# Editing a nanobody against an ACB domain-containing protein

The target was an ACB (acyl-CoA-binding) domain-containing protein from Opisthokonta, and the sequence used may be just one domain of it. The site lay across its helices, where aliphatic and aromatic side chains sit among several lysines.

Target sequence: MSKADFDQAAADVKNLSKKPSDDELLKLYGLFKQATVGENNTSKPGMLDLKGKAKWEAWNKNKGTSQGDAQQQYINFVRQLQS

Starting nanobody (VHH): QVQLVETGGGLVQPGGSLRLSCTASGFNLGIYDMRWVRQAPGKGLEWLSGIEANDGSTTYADSVKGRFTISRDNAKNTLYLQMNSLQPDDTAVYFCAALDPVLALMGTDLSELDYWGQGTQVTVSS

A model of the two together, with the target as the first chain:
Amino acid sequence: MSKADFDQAAADVKNLSKKPSDDELLKLYGLFKQATVGENNTSKPGMLDLKGKAKWEAWNKNKGTSQGDAQQQYINFVRQLQS
Amino acid sequence: QVQLVETGGGLVQPGGSLRLSCTASGFNLGIYDMRWVRQAPGKGLEWLSGIEANDGSTTYADSVKGRFTISRDNAKNTLYLQMNSLQPDDTAVYFCAALDPVLALMGTDLSELDYWGQGTQVTVSS
């Protein structure tokens, strides 16, 4: 149930009627990485790589969240963005 | 765990044809925008082709337009690159890559592709 729903939510994010804010996009990115890869074990990017740092931090916020829970949080957030 | 594996490379004569395959495991290939990229000896990465997840629309670099065809089979979770009229200049390691759906919304370049295969060698020589 949740995996098929996750795949659908991943497809739906590209069809949102309202463009998500940068903060919403980072939240989506972090949840998506946690859901598909798992916990962030990568080195923090350097200070001059602002985009990379923001993406890394958004992913890193999900430490301790299982891949299944991240999938569900991603689904819930996409549905919230669709309303 | 997301993994991409390219197969189908090899030695082919000029003017010949070859079909590359890229099989995904750990994710549904149909939700990612997919790319083919190559690296010729001593050169940087060159984007070749892409296919969009949501509508299946395809794009090609001018260097391969009319000769290469990108396609996918979602039932087999596999991306293909049909390469026709191969020339010695097409000699390279060929990679498939997946573009994160959210990263696609944020804008992309080759340095931002998160998921890559190991590559498969294509050599065009008589």

Residues are numbered sequentially along each chain, without an antibody numbering scheme. Each step edited the best design so far, called the parent sequence, and was compared with it. All structures and outcomes here are model predictions, and none has been tested experimentally.

## Step 1: D100A

Asp100, in the nanobody's third binding loop (CDR3), became alanine. The starting design could not be placed reliably on the target, so the aspartate's contacts were unknown.

All told, the D100A variant was predicted to bind more strongly, and it became the parent sequence. Ala100 rested against the target's Tyr29 and Phe32. A methyl group probably suited these rings better than a carboxylate, which is costly to remove from water.

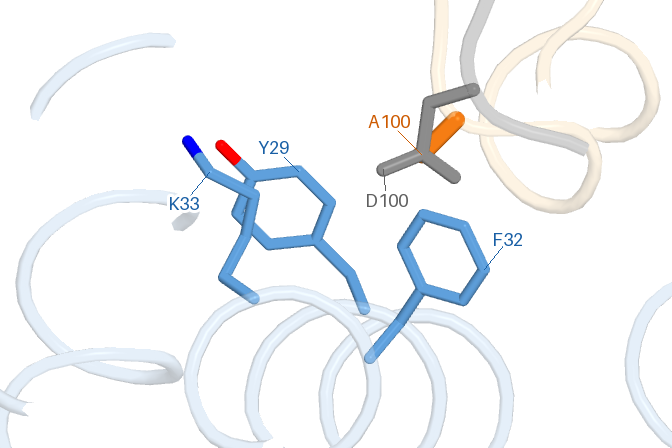
D100A beside target Tyr29, Phe32 and Lys33, with the old side chain gray, the new one orange and target residues blue. Dashes in these pictures mark polar contacts in a single prediction; a bond that most other predictions lack is treated as absent in the text.

## Step 2: I31V, N54H and V102L

These edits spanned all three loops. Ile31 in CDR1 had touched target Asp7 and Phe32, Asn54 in CDR2 had met Ala11, and Val102 in CDR3 had nestled against Leu25, Leu28 and Tyr29.

For predicted binding, the combination was detrimental, and it was dropped. No reliable pose emerged, and the loss could not be assigned to any one edit.

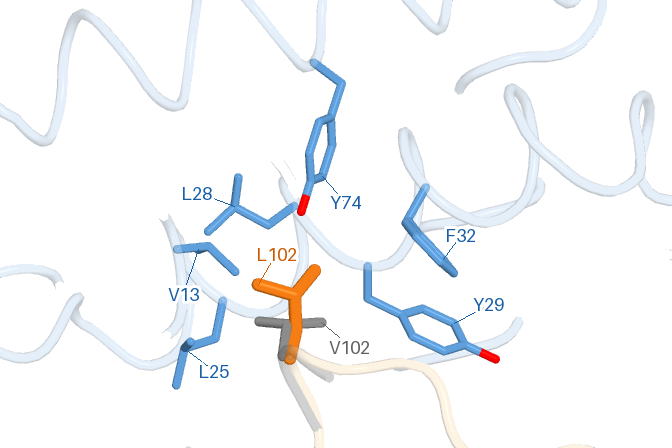
V102L among target Leu25, Leu28, Tyr29 and Phe32.

## Step 3: E112D

Glu112 in CDR3, here shortened to aspartate, had formed a salt bridge with target Lys51 and a backbone hydrogen bond to Lys55.

Introduced into the binder, E112D gave a computed affinity that was roughly conserved, so the parent sequence stayed. Asp112 bridged both lysines, while other contacts came and went. Either acid seemed adequate for this positive patch.

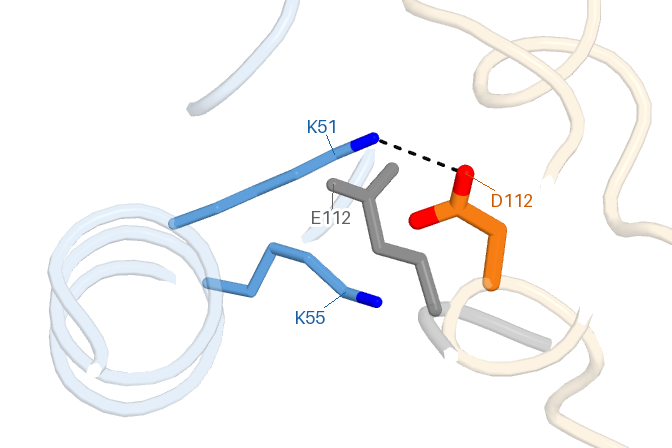
E112D with target Lys51 and Lys55.

## Step 4: L103S

Leu103 in CDR3 had leaned on target Tyr29 and Lys55. It became a small, polar serine.

Following L103S, modelled binding was enhanced, and the edit was kept. Ser103 only grazed Tyr29, but its neighbours gained contacts: Pro101 with target Ala10, Val102 with Phe32, and Leu105 with Lys14. Some CDR1 and framework contacts disappeared. Removing bulk may have let CDR3 settle more favorably.

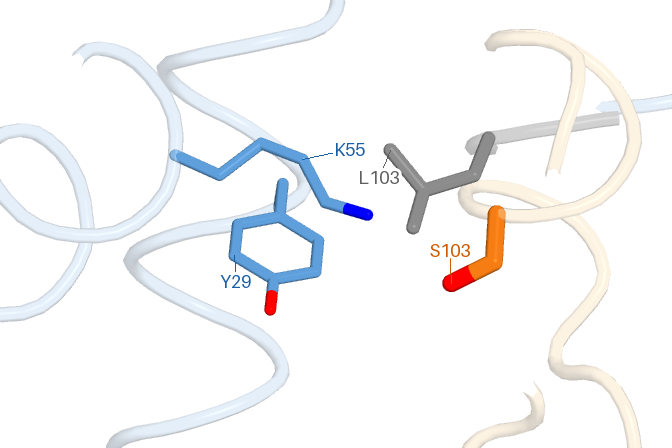
L103S beside target Tyr29 and Lys55.

## Step 5: M106L

Leucine replaced Met106, which had lain against target Leu25, Leu26, Tyr29 and Lys55, its backbone hydrogen-bonded to Lys51.

This CDR3 edit left predicted binding about as it was and was not retained. Leu106 packed against the same residues, though without the hydrogen bond. Another aliphatic side chain of similar size could apparently do the job.

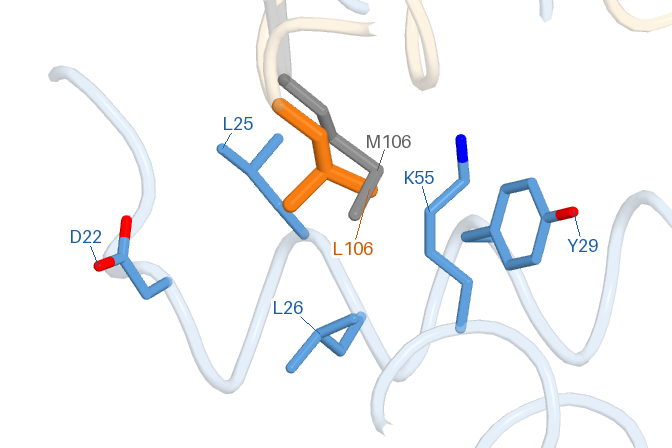
M106L among target Leu25, Leu26, Tyr29 and Lys55.

## Step 6: L105F

Leu105 in CDR3, which had touched target Val13, Lys14 and Leu25, became phenylalanine.

In the L105F variant, the modelled interaction was far weaker than in the parent sequence, so leucine stayed. Phe105 kept Leu25 but traded Val13 and Lys14 for Lys19, and the binder's Met106 lost its hydrogen bond to target Lys51. The broad, rigid ring probably could not sit where leucine had.

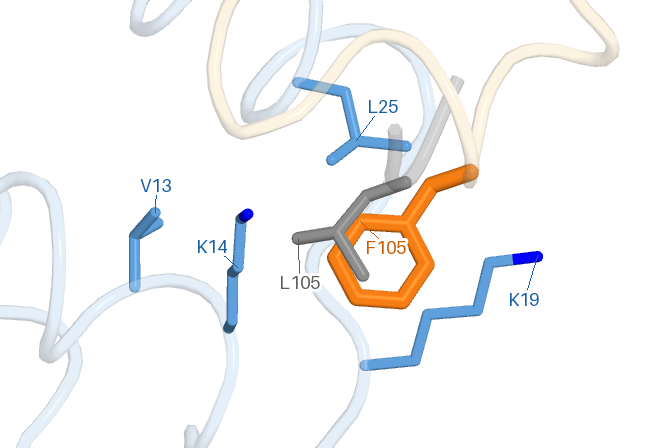
L105F with target Val13, Lys14, Lys19 and Leu25.

## Step 7: D33I

Isoleucine replaced Asp33 in CDR1, the salt-bridge partner of target Lys14.

All told, the D33I variant was expected to bind more weakly and was set aside. Ile33 found no lasting contact, and the CDR3 contacts gained in step 4 vanished. The charge pair may have helped hold the whole nanobody in position.

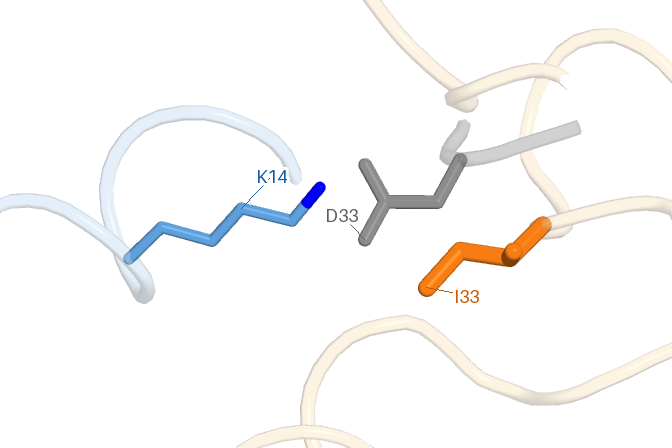
D33I beside target Lys14.

## Step 8: I31V, L105I and E112D

In the parent sequence, Ile31 in CDR1 touched target Asp7 and Ala11. In CDR3, Leu105 met target Val13, Lys14 and Leu25, while Glu112 paired with Lys55.

For computed binding, these conservative edits were beneficial, and all three were carried forward. Val31 touched target Ala10, Ile105 kept leucine's partners, and Asp112 bridged both Lys51 and Lys55, although the binder's Gly107 lost a backbone hydrogen bond to Lys51. E112D alone had been neutral in an earlier parent sequence, so the extra salt bridge could not simply take the credit.

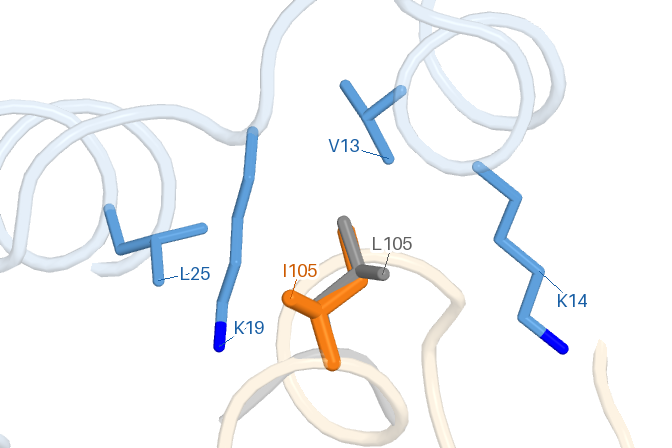
L105I with target Val13, Lys14, Lys19 and Leu25.

## Step 9: P101W

Pro101 in CDR3 had sat against target Ala10 and Lys14. It became tryptophan.

Introduced into the binder, P101W gave a predicted affinity that was severely compromised, and it was discarded. The variant had no dependable pose. Proline is compact and restricts the backbone, so tryptophan may have both crowded the target helix and loosened the loop.

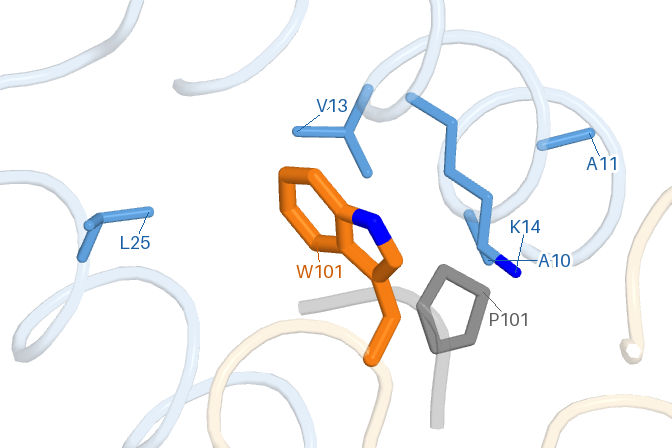
P101W near target Ala10, Val13 and Lys14.

## Step 10: A104E

Glutamate replaced Ala104, a CDR3 residue that had only brushed target Lys14.

Following A104E, modelled binding was sharply reduced, and alanine stayed. No convincing complex remained to explain why. An acid near a lysine can form a salt bridge, but this position may have lacked room for a long, charged side chain.

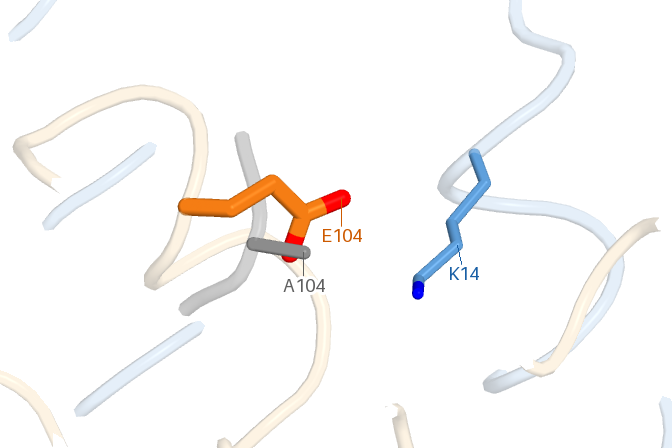
A104E beside target Lys14.

## Step 11: E52Q

Glu52 had made no persistent contact with the target. Changing it to glutamine removed its charge while keeping its size.

This CDR2 edit left expected binding essentially as it was and was not adopted. Gln52 lightly touched target Lys14, and the binder's Gly26 gained a backbone hydrogen bond to Lys3. The charge at position 52 appeared to matter little.

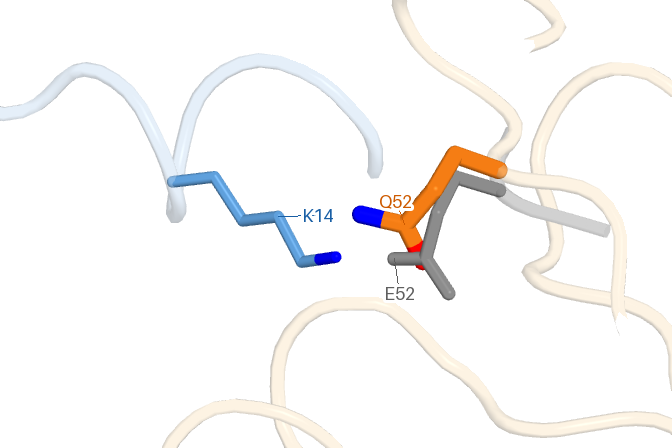
E52Q near target Lys14.

## Step 12: P101W, S103L and Y115E

All three edits fell in CDR3. Pro101 had contacted target Ala10 and Lys14, Ser103 had skimmed Tyr29, and Tyr115 had hydrogen-bonded to Thr36.

In this variant, the predicted association was far weaker than in the parent sequence, which was retained. The nanobody shifted: Trp101 spread over target Ala10, Val13, Lys14 and Phe32, Glu115 paired with Lys33, and Leu103 had no stable partner. Meanwhile, the binder's Val102 lost target Phe32, and Ile105 lost Val13 and Lys14. Tryptophan was a plausible cause given step 9, though the other edits may have contributed.

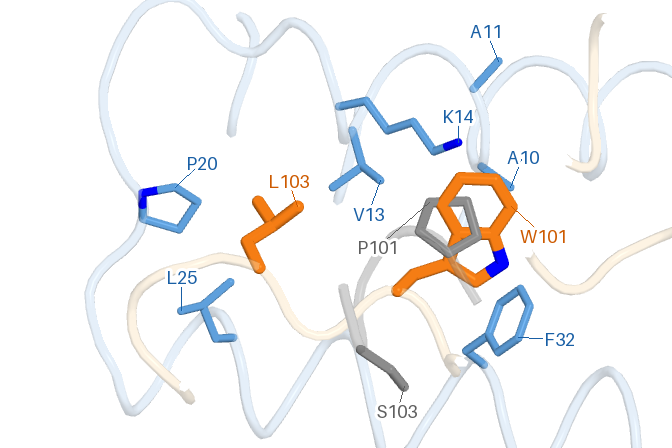
P101W and S103L with target Ala10, Val13, Lys14 and Phe32.

## Step 13: Y32W, P101Y and I105V

The binder's Tyr32, in CDR1, had rested on the target's Phe32. In CDR3, Pro101 had met target Ala10 and Lys14, and Ile105 had met Val13, Lys14 and Leu25.

All told, this variant was computed to bind far more weakly and was dropped. It could not be positioned with confidence. Another large ring at position 101 may have been responsible, but the edits were not separated.

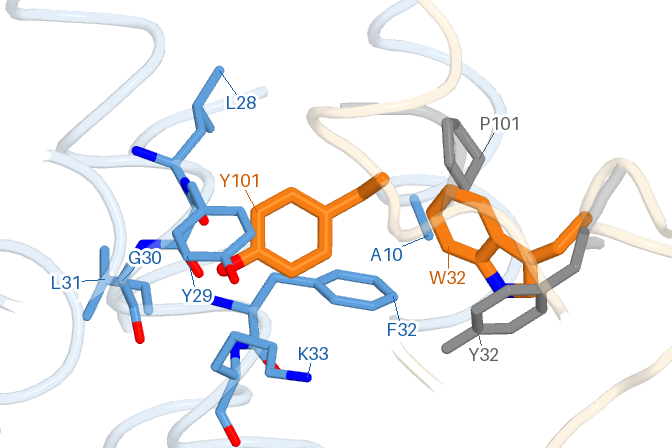
P101Y and Y32W laid onto the parent sequence's pose, near target Ala10, Tyr29 and Phe32.

## Step 14: M106Y

Tyrosine replaced Met106 in CDR3, whose side chain had touched target Leu25, Leu26, Tyr29 and Lys55.

For predicted binding, M106Y was strongly detrimental, and methionine stayed. Tyr106 lay against target Leu25 and Lys51 and hydrogen-bonded to the backbone of Leu26, but lost Tyr29 and Lys55. Since leucine had been tolerated, this patch probably preferred a medium aliphatic side chain to a polar-tipped ring.

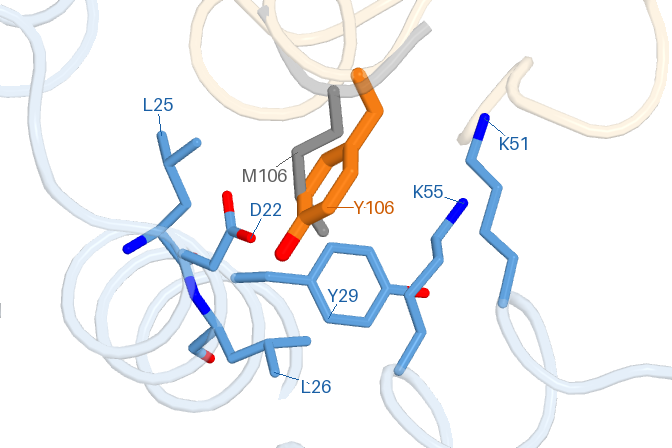
M106Y among target Leu25, Leu26, Tyr29, Lys51 and Lys55.

## Step 15: P101W, I105L and D114V

Before these CDR3 edits, Pro101 had touched target Ala10 and Lys14, Ile105 had covered Val13, Lys14 and Leu25, and Asp114 had just reached Tyr29 and Lys33.

Introduced together, the edits gave a modelled affinity that was greatly compromised, and none was kept. In a shifted pose, Trp101 took over target Val13, Lys14 and Leu25, leaving Leu105 only a glancing contact with Leu25. Val114 met target Phe32, Lys33, Thr36 and Val37, but Val102 lost Leu28 and Phe32. The new contacts apparently could not repay the disruption of the loop's central packing.

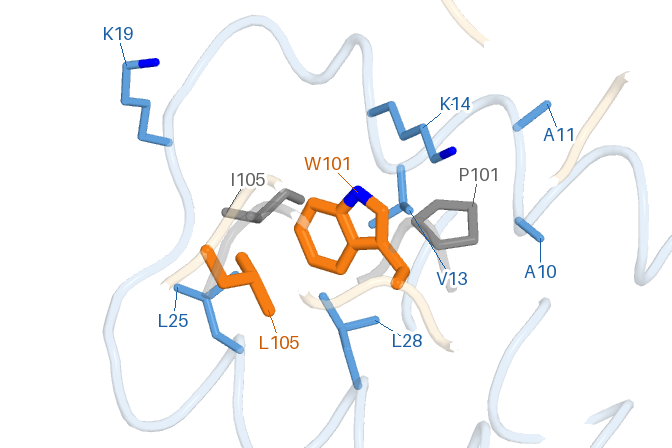
P101W and I105L with target Val13, Lys14 and Leu25.

## Step 16: V102F

Val102 in CDR3, tucked against target Leu28, Tyr29 and Phe32, became phenylalanine.

Following V102F, predicted binding was greatly reduced, and valine stayed. No trustworthy pose was found. The space was probably too tight for a ring, a reading also consistent with the leucine-containing variant of step 2.

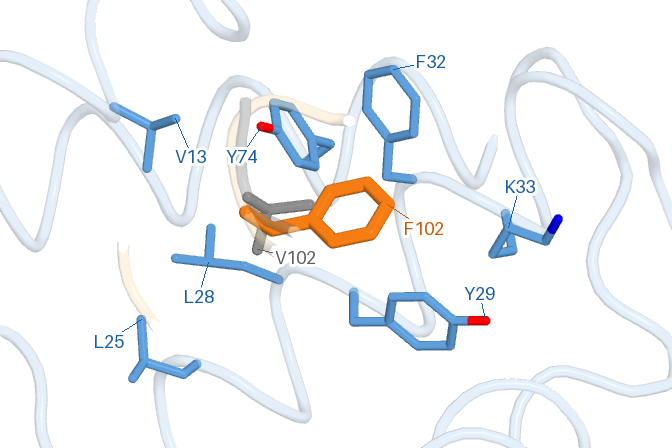
V102F among target Leu28, Tyr29, Phe32 and Tyr74.

## Step 17: I105L

Ile105, in contact with target Val13, Lys14 and Leu25, was changed back to leucine.

This CDR3 edit strengthened predicted binding and was kept. Leu105 touched Val13 and Leu25 but no longer Lys14, so the contacts did not explain the gain. Leucine branches farther from the backbone, which may have suited the loop. The result suggested that the benefit in step 8 had come from I31V, E112D or both.

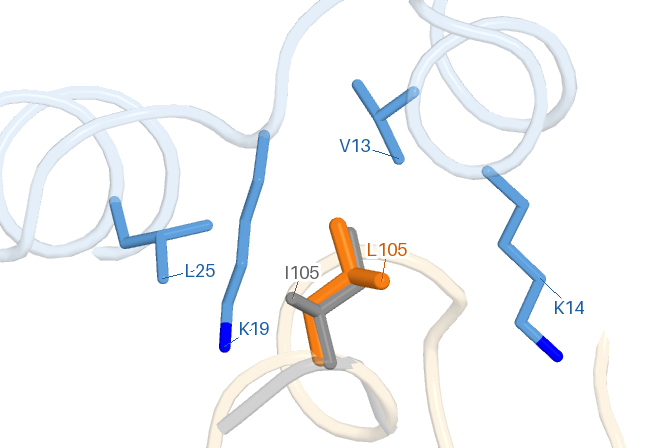
I105L with target Val13, Lys14, Lys19 and Leu25.

## The resulting design: I31V, D100A, L103S and E112D

The step 17 variant was the best overall. It was predicted to bind far better than the start, with a confidently modelled interface.

Final sequence: QVQLVETGGGLVQPGGSLRLSCTASGFNLGVYDMRWVRQAPGKGLEWLSGIEANDGSTTYADSVKGRFTISRDNAKNTLYLQMNSLQPDDTAVYFCAALAPVSALMGTDLSDLDYWGQGTQVTVSS

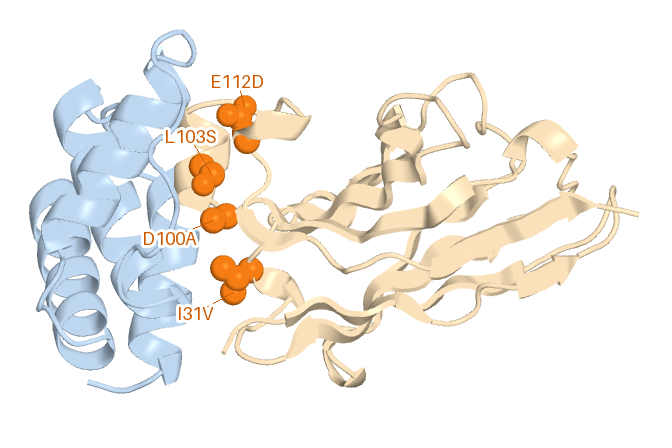
The final complex, with the target pale blue, the binder pale orange and side chains that differ from the start as orange spheres.

## What this target wants from a binder

The predictions favored a CDR3 built around small and medium nonpolar side chains. Ala100 sat on target Phe32, Pro101 on Ala10 and Lys14, and Val102 against Leu28, Tyr29 and Phe32. Leucine was preferred at binder position 105, facing target Val13 and Leu25, while methionine or leucine served at 106, against Leu25, Leu26, Tyr29 and Lys55. Between them, serine at 103 and alanine at 104 fared better than the larger alternatives tried.

Around this core, the models favored acids facing the target's lysines: Asp33 for Lys14, and an acid at 112 for Lys51 and Lys55. The binder's Val31 touched target Asp7 and Ala11, its Tyr32 met Phe32, and its Val2 and Tyr115 both reached Thr36.

The predictions argued against aromatic rings at binder positions 101, 102, 105 and 106, acids at 100 and 104, and replacing Asp33 with a hydrophobe. At this site, a close fit appeared to count for more than extra bulk or extra contacts.